# Reading a minibinder's interface with scallop neuroglobin

The starting design is a 68-residue minibinder modelled against neuroglobin from the scallop family, Pectinidae.

Target: MEGTKTPLSSGDKILIKQSWSQFTSTGSLADVGVPMFAKLFADYPDVKTLFSFMREGGGSLESEAVRNHAEGVMGVVGTAVESIDNLEGLVPTVRSLGAKHYTYGAQTAHLGPVGECLLYAMEKKLKEKFTNETKLAWLKLYDVISVAFQDGLEEEGRKQG

Starting design: SRRARELREFFRLFVDSHDDPRGRRRLRRRLRRAGTRAARRILRNLSLHEAEVRAYGKPPVFPLAAAV

Modelled complex:
Amino acid sequence: MEGTKTPLSSGDKILIKQSWSQFTSTGSLADVGVPMFAKLFADYPDVKTLFSFMREGGGSLESEAVRNHAEGVMGVVGTAVESIDNLEGLVPTVRSLGAKHYTYGAQTAHLGPVGECLLYAMEKKLKEKFTNETKLAWLKLYDVISVAFQDGLEEEGRKQG
Amino acid sequence: SRRARELREFFRLFVDSHDDPRGRRRLRRRLRRAGTRAARRILRNLSLHEAEVRAYGKPPVFPLAAAV
């Protein structure tokens, strides 16, 4: 698996668990996830158009739909953190998730922007606690997850396309 | 750990079932039996998902499962 070329060290896992605990120590998962969507929609308006509730709801970041999706994304991230010592156990499910996203218009090119905005949200809240070493650890985790998602997305595209 | 295993199981079930009415009904039953705070949150998210499908036809995506 490409994501294992740079495996998570014990130090990386500690930094990820610690920063995740700090990031989620105040506010709900929706609260901490909305800034990621705010950044994503501001910087990547073509990705914004994949979310029909942004079209129908007039683009409100305060809507229940945005908060629900923010909670969902952060829930998956939390599941990955909880499973940091067995990420291989998540791969089939993440691949299936990627496949389902094909029909929603998700493309491989969207994975970079999403990861960028996740790190943005964490850095914004954690500030100096979000050290360069912590950021690098999260990039490794995101790579593992995004490769599995991409595999599912591309497999589904071959079947339909 | 037990919590990690439970969260992975709920994540898998959500991904496999959230876009299918029978699957959603089975998932609801499983989550109600669990009764945990995480399960109640996922139940709430599933109800919102159903409302979005009714309003828009299909969920507008990056609906990462609410596994926690």

The binder's helix 1 lies along the target from Glu82 to Lys100, and its helix 3 sits near target Asn68 and His69. The following loop and helix 4 reach target Phe51, His101 and Tyr104.

All structures and binding effects here come from computation, not experiment. Each round alters the working design, the best binder so far.

## Round 1

Problem: What does L48E, in helix 3, do?

Solution: The predicted effect is strongly negative. Leu48 packs against target Glu64 and Asn68, whereas the variant cannot be placed reliably. A new negative charge beside Glu64 plausibly causes repulsion.

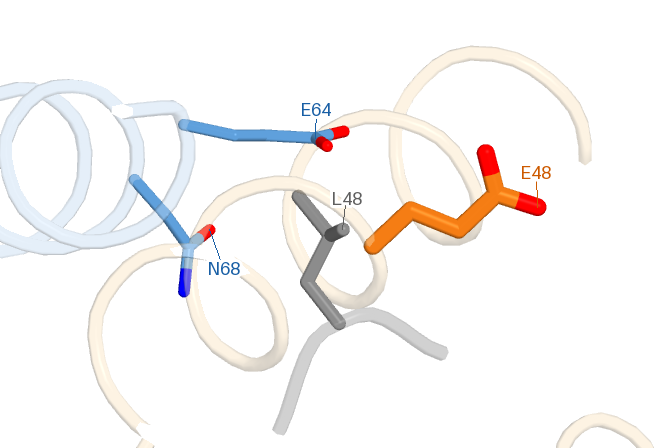
L48E overlaid on the earlier pose near target Glu64 and Asn68, with the old side chain gray, the new orange and target residues blue. These views use one predicted model apiece and draw its polar contacts as dashes; the text counts only contacts that most of the models share.

## Round 2

Problem: How do D16T (helix 1), R41K (helix 3), P59G and V61A (loop) fare together?

Solution: The variant scores far below the working design, with no dependable pose. Asp16 and Arg41 only graze the target, but Pro59 and Val61 rest on target Tyr104, and Val61 also on His101. Shrinking both may weaken that packing, though no substitution is isolated.

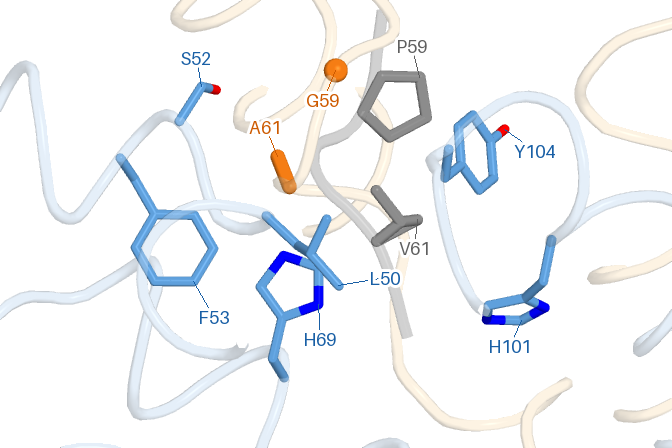
V61A and P59G overlaid on the earlier pose, near target His101 and Tyr104.

## Round 3

Problem: What follows from A4V in helix 1?

Solution: Predicted binding is essentially unchanged. Ala4 packs against target Glu82, while valine merely brushes Glu82 and Ser83. Nearby gains and losses seem to cancel, and Ala4 stays.

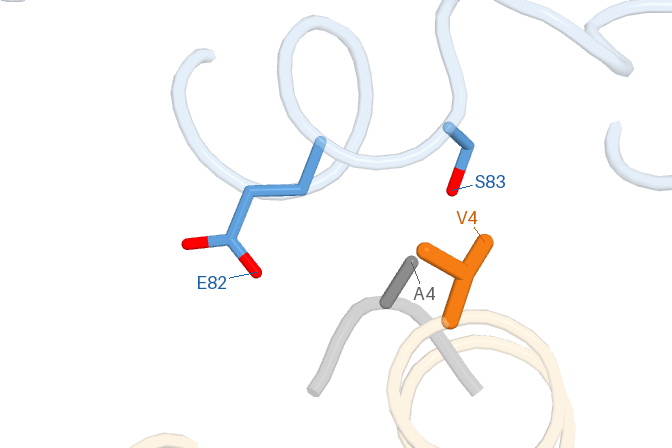
A4V beside target Glu82 and Ser83.

## Round 4

Problem: What happens with V15Y (helix 1) and P63S (helix 4)?

Solution: The pair is predicted to bind much worse, and its placement is uncertain. Val15 fits among target Thr93, Ser96, Leu97 and Lys100, where tyrosine may be too bulky. Replacing Pro63, which lies against target His101 and Tyr104, could also contribute.

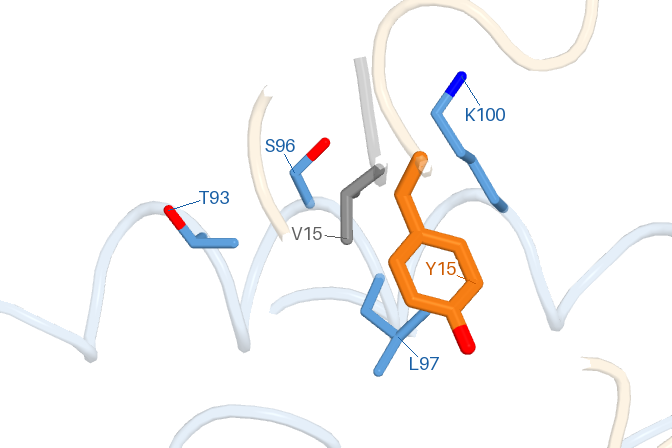
V15Y overlaid on the earlier pose, among target Thr93, Ser96, Leu97 and Lys100.

## Round 5

Problem: How does R44V, in helix 3, compare?

Solution: It comes out far behind in the prediction, without a credible pose. Arg44 only skims target Glu71, so contacts explain little. Losing positive charge near that glutamate may matter.

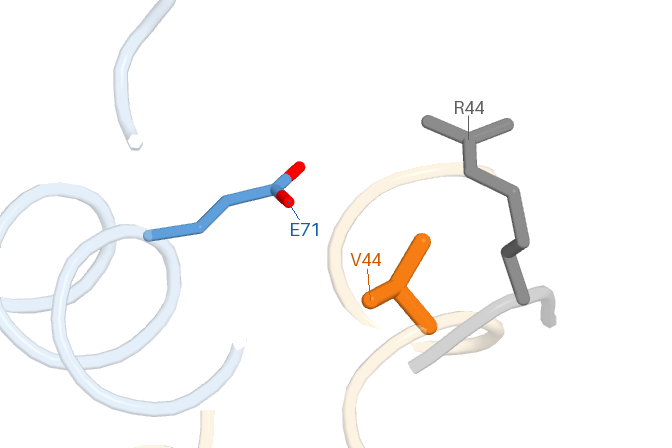
R44V near target Glu71.

## Round 6

Problem: What do L48V (helix 3) and P60L (loop) do together?

Solution: The predicted effect is positive, and this becomes the working design. Val48 keeps target Asn68 but leaves Glu64, while position 60 trades target Phe51 for His69 and retains Phe53. The binder shifts, and its Arg41 gains a salt bridge to target Glu82. That repositioning may help, but neither substitution can be credited alone.

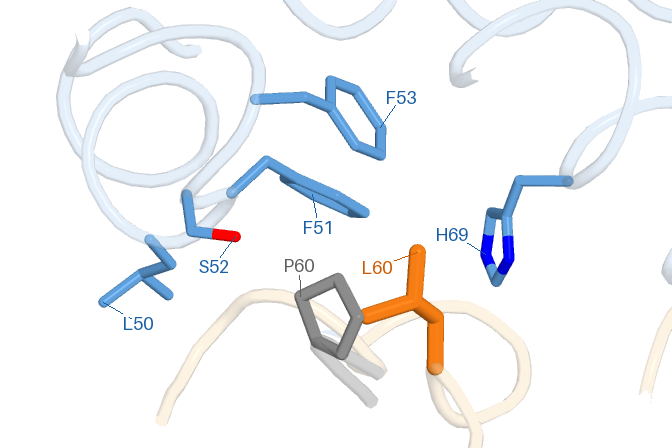
P60L near target Phe51, Phe53 and His69.

## Round 7

Problem: How do F11L (helix 1) and A66W (helix 4) fare?

Solution: They score far below the working design and yield no trustworthy pose. Phe11 covers target Val76, Thr79, Leu90 and Thr93, a largely nonpolar patch that leucine may underfill. Alternatively, tryptophan may crowd the spot where Ala66 grazes target Leu50 and Phe51.

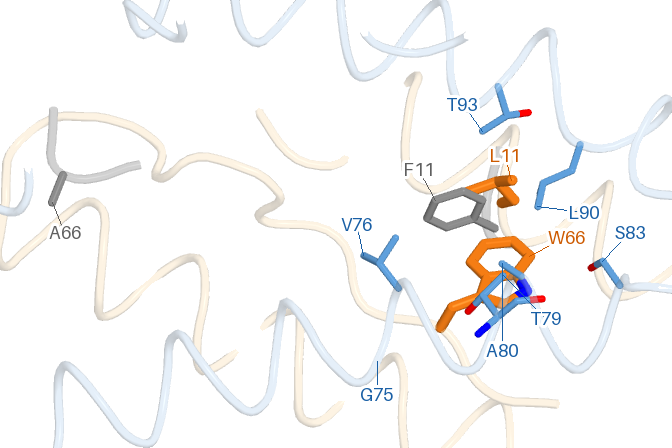
A66W and F11L overlaid on the earlier pose, with target Val76, Thr79, Leu90 and Thr93.

## Round 8

Problem: What results from F11Y (helix 1) with R44V (helix 3)?

Solution: Predicted binding is much worse, with no reliable placement. Tyrosine adds a hydroxyl at Phe11's greasy patch, and valine removes the salt bridge Arg44 now makes with target Glu71. R44V alone was very damaging earlier, so tyrosine's own effect is unknown.

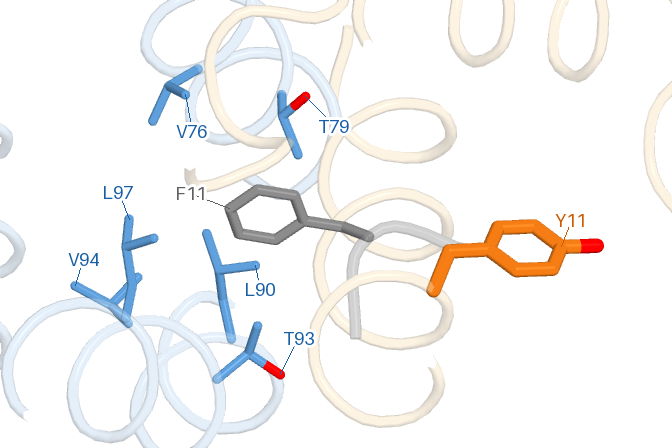
F11Y overlaid on the earlier pose, near target Val76, Leu90 and Leu97.

## Round 9

Problem: What do R3K (helix 1) and A66V (helix 4) change?

Solution: The prediction is about level, so neither is kept. Lys3 drops Arg3's salt bridge to target Glu82, and Val66 loses alanine's faint touch on target Leu50 and Phe51. These contacts seem dispensable, although gains elsewhere, including a hydrogen bond from binder Lys58 to the target's Tyr104 backbone, may compensate.

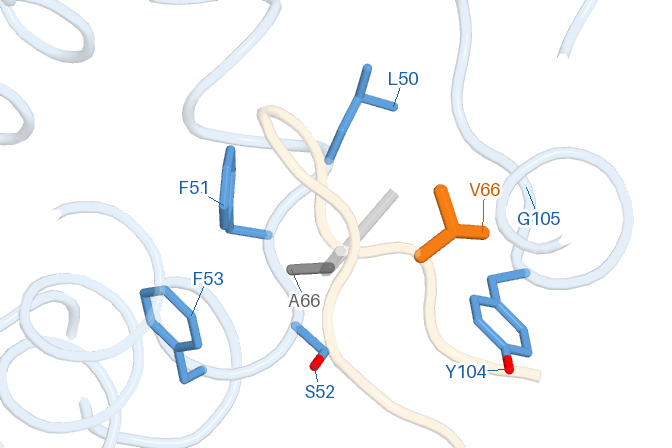
A66V near target Leu50 and Phe51.

## Round 10

Problem: What is the effect of F62L in the loop?

Solution: The variant scores about the same. Phe62 touches target Val73 and makes a backbone hydrogen bond with His101; in a shifted pose, leucine meets target Phe51 instead. The loop apparently accommodates either hydrophobic residue, and Phe62 stays.

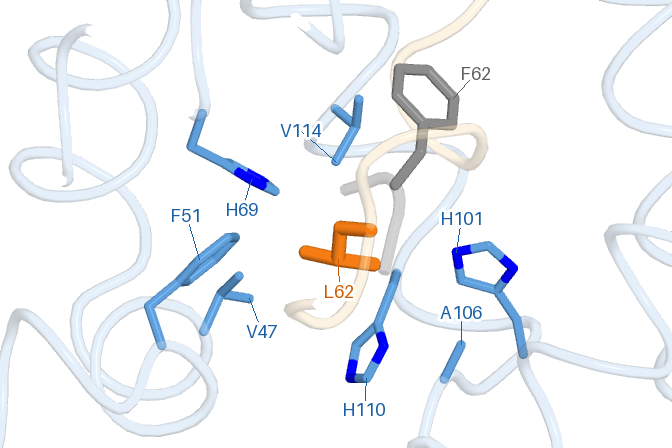
F62L near target Phe51, His101 and Val114.

## Round 11

Problem: How do R8K (helix 1) and A66P (helix 4) compare?

Solution: They fall far behind in the prediction, with no convincing pose. Arg8 stretches across target Ser83, Asn86, Gly89 and Leu90, which lysine may cover less well. Ala66 has little contact to lose, but proline could distort its helix.

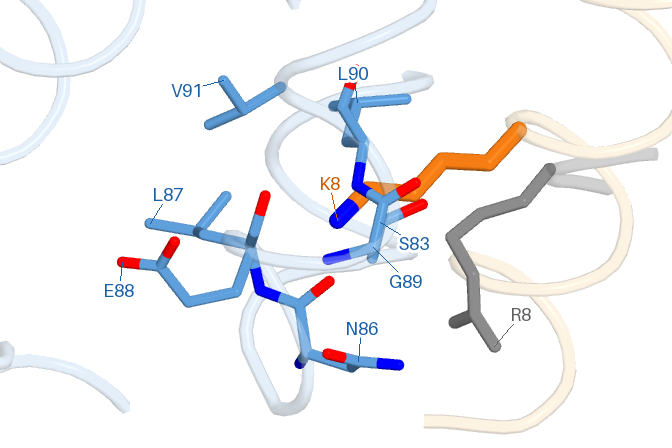
R8K overlaid on the earlier pose, near target Ser83, Asn86 and Leu90.

## Round 12

Problem: What happens with R12Y (helix 1) and P63V (helix 4)?

Solution: The predicted effect is sharply negative, and the pose is unresolved. Arg12 hardly reaches target Thr93, while Pro63 packs against target Val114. Valine keeps that position nonpolar, so the contacts offer no clear explanation.

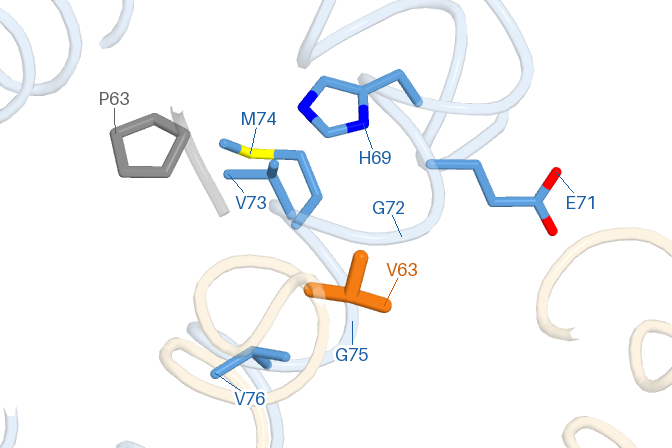
P63V overlaid on the earlier pose, near target His69, Val73 and Val76.

## Round 13

Problem: What do V61K (loop) and L64T (helix 4) do?

Solution: The variant is predicted to bind far worse and cannot be confidently positioned. Val61 nestles against target His101, Tyr104 and Ala106, and Leu64 against Ala106 and His110. Adding charge and polarity here probably costs hydrophobic packing.

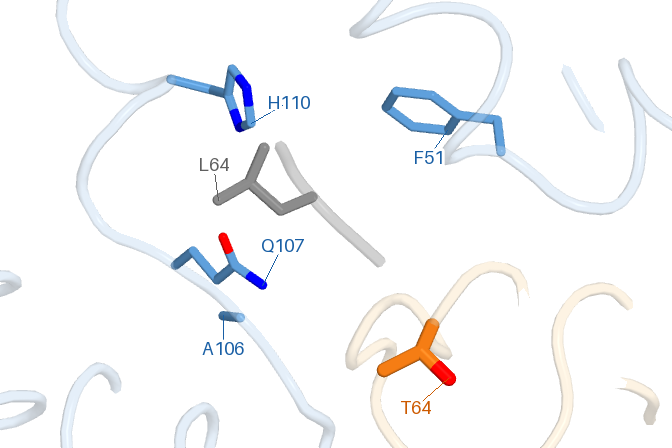
L64T overlaid on the earlier pose, near target Ala106 and His110.

## Round 14

Problem: How do T36S and L60S (loops), V48L (helix 3) and P63F (helix 4) fare together?

Solution: The set scores above the working design and replaces it. Position 36 has no lasting target contact either way. Restored Leu48 adds target Glu71 to Asn68, and Ser60 exchanges leucine's packing for a hydrogen bond to target His69. Phe63 meets target Val114 as proline did, perhaps filling more space. Individual contributions cannot be separated.

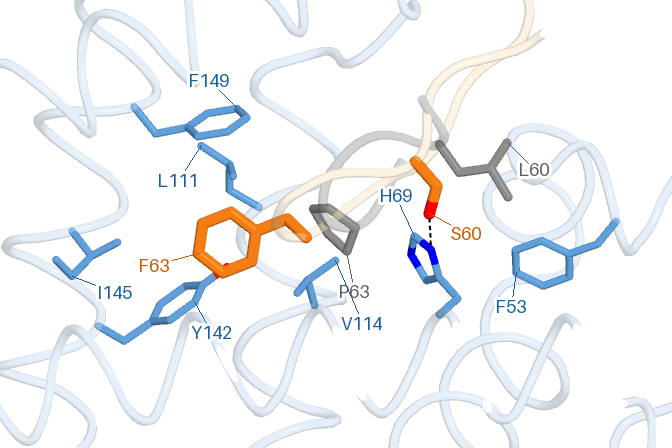
P63F and L60S with target Phe53, His69 and Val114.

## Round 15

Problem: What follows from H18L in helix 1?

Solution: It comes out ahead in the prediction and is carried forward. His18 packs against target Lys100 and hydrogen-bonds to Tyr104. Leucine keeps the packing, while binder Asp19 takes over the bond to Tyr104. A nonpolar side chain may better suit lysine's hydrocarbon stem.

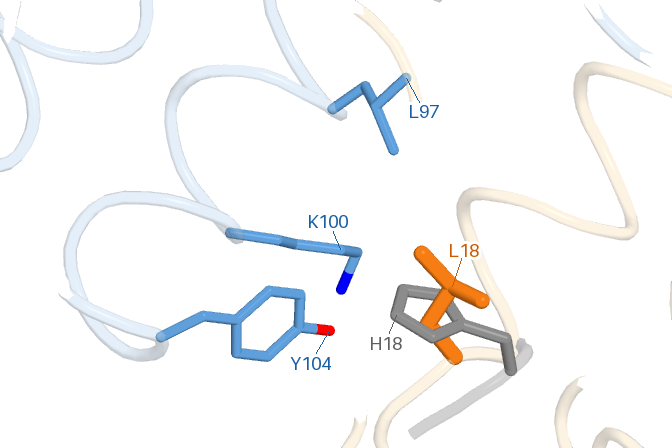
H18L near target Leu97, Lys100 and Tyr104.

## Round 16

Problem: What results from D16Q (helix 1) with L48Q (helix 3)?

Solution: The pair is predicted to bind worse. Position 16 remains peripheral, near target Lys100, but loses its complementary charge. Gln48 keeps target Asn68 and swaps Glu71 for Ala65, and binder Asp19 loses its bond to target Tyr104. Polarity at 48 may be unwelcome, though either substitution could be responsible.

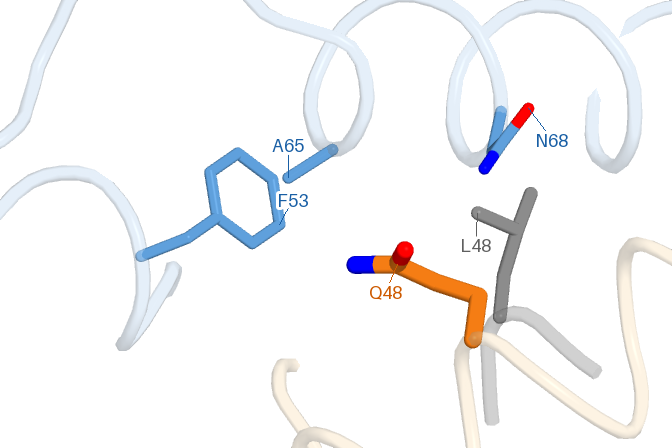
L48Q near target Ala65 and Asn68, with the old binder overlaid on the new pose.

## Round 17

Problem: How do F11N and V15D, both in helix 1, compare?

Solution: They score far below the working design, with no secure pose. Phe11 and Val15 cover a strip including target Val76, Leu90 and Leu97. Asparagine and aspartate would likely be costly to bury there.

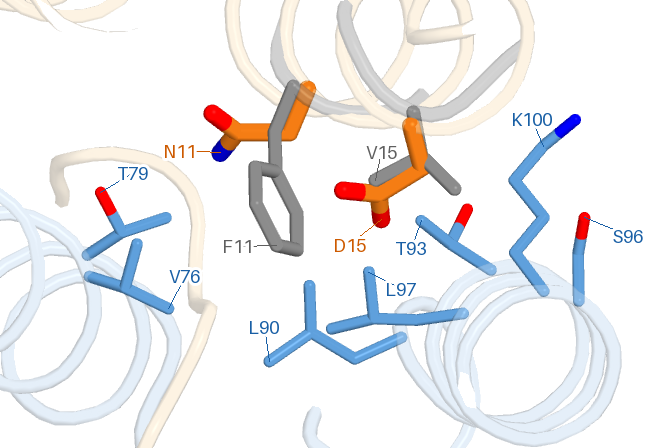
V15D and F11N overlaid on the earlier pose, along target Val76, Leu90 and Leu97.

## What the target asks of a binder

The best design comes from round 15 and is predicted to bind far better than the start. Its net substitutions are H18L, T36S, P60S and P63F.

Final design: SRRARELREFFRLFVDSLDDPRGRRRLRRRLRRAGSRAARRILRNLSLHEAEVRAYGKPSVFFLAAAV

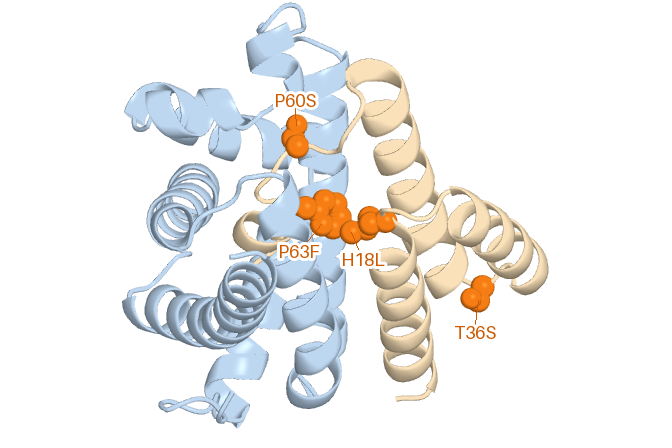
The final complex, with the target pale blue, the binder pale orange and side chains differing from the start as orange spheres.

The predictions favor a nonpolar face on helix 1: Phe11 and Val15 over the target's Val76, Leu90 and Leu97, and Leu18 against its Lys100. Around that face, binder Arg8 spans target Ser83 to Leu90, and binder Asp19 pairs with target Lys100 and Tyr104.

On helix 3, they favor arginines at 41 and 44, opposite target Glu82 and Glu71, and leucine or valine at 48. Further along, position 60 accepts serine, while 61 through 64 carry hydrophobic side chains. In the final model, binder Val61 meets target Tyr104, Phe62 meets Phe51 and Val114, and Leu64 meets Leu97.

The clearest things to avoid are glutamate at 48 and valine in place of Arg44. Polar replacements at 11, 15, 61 and 64 also look unfavorable in the predictions, though these were tested only in combinations.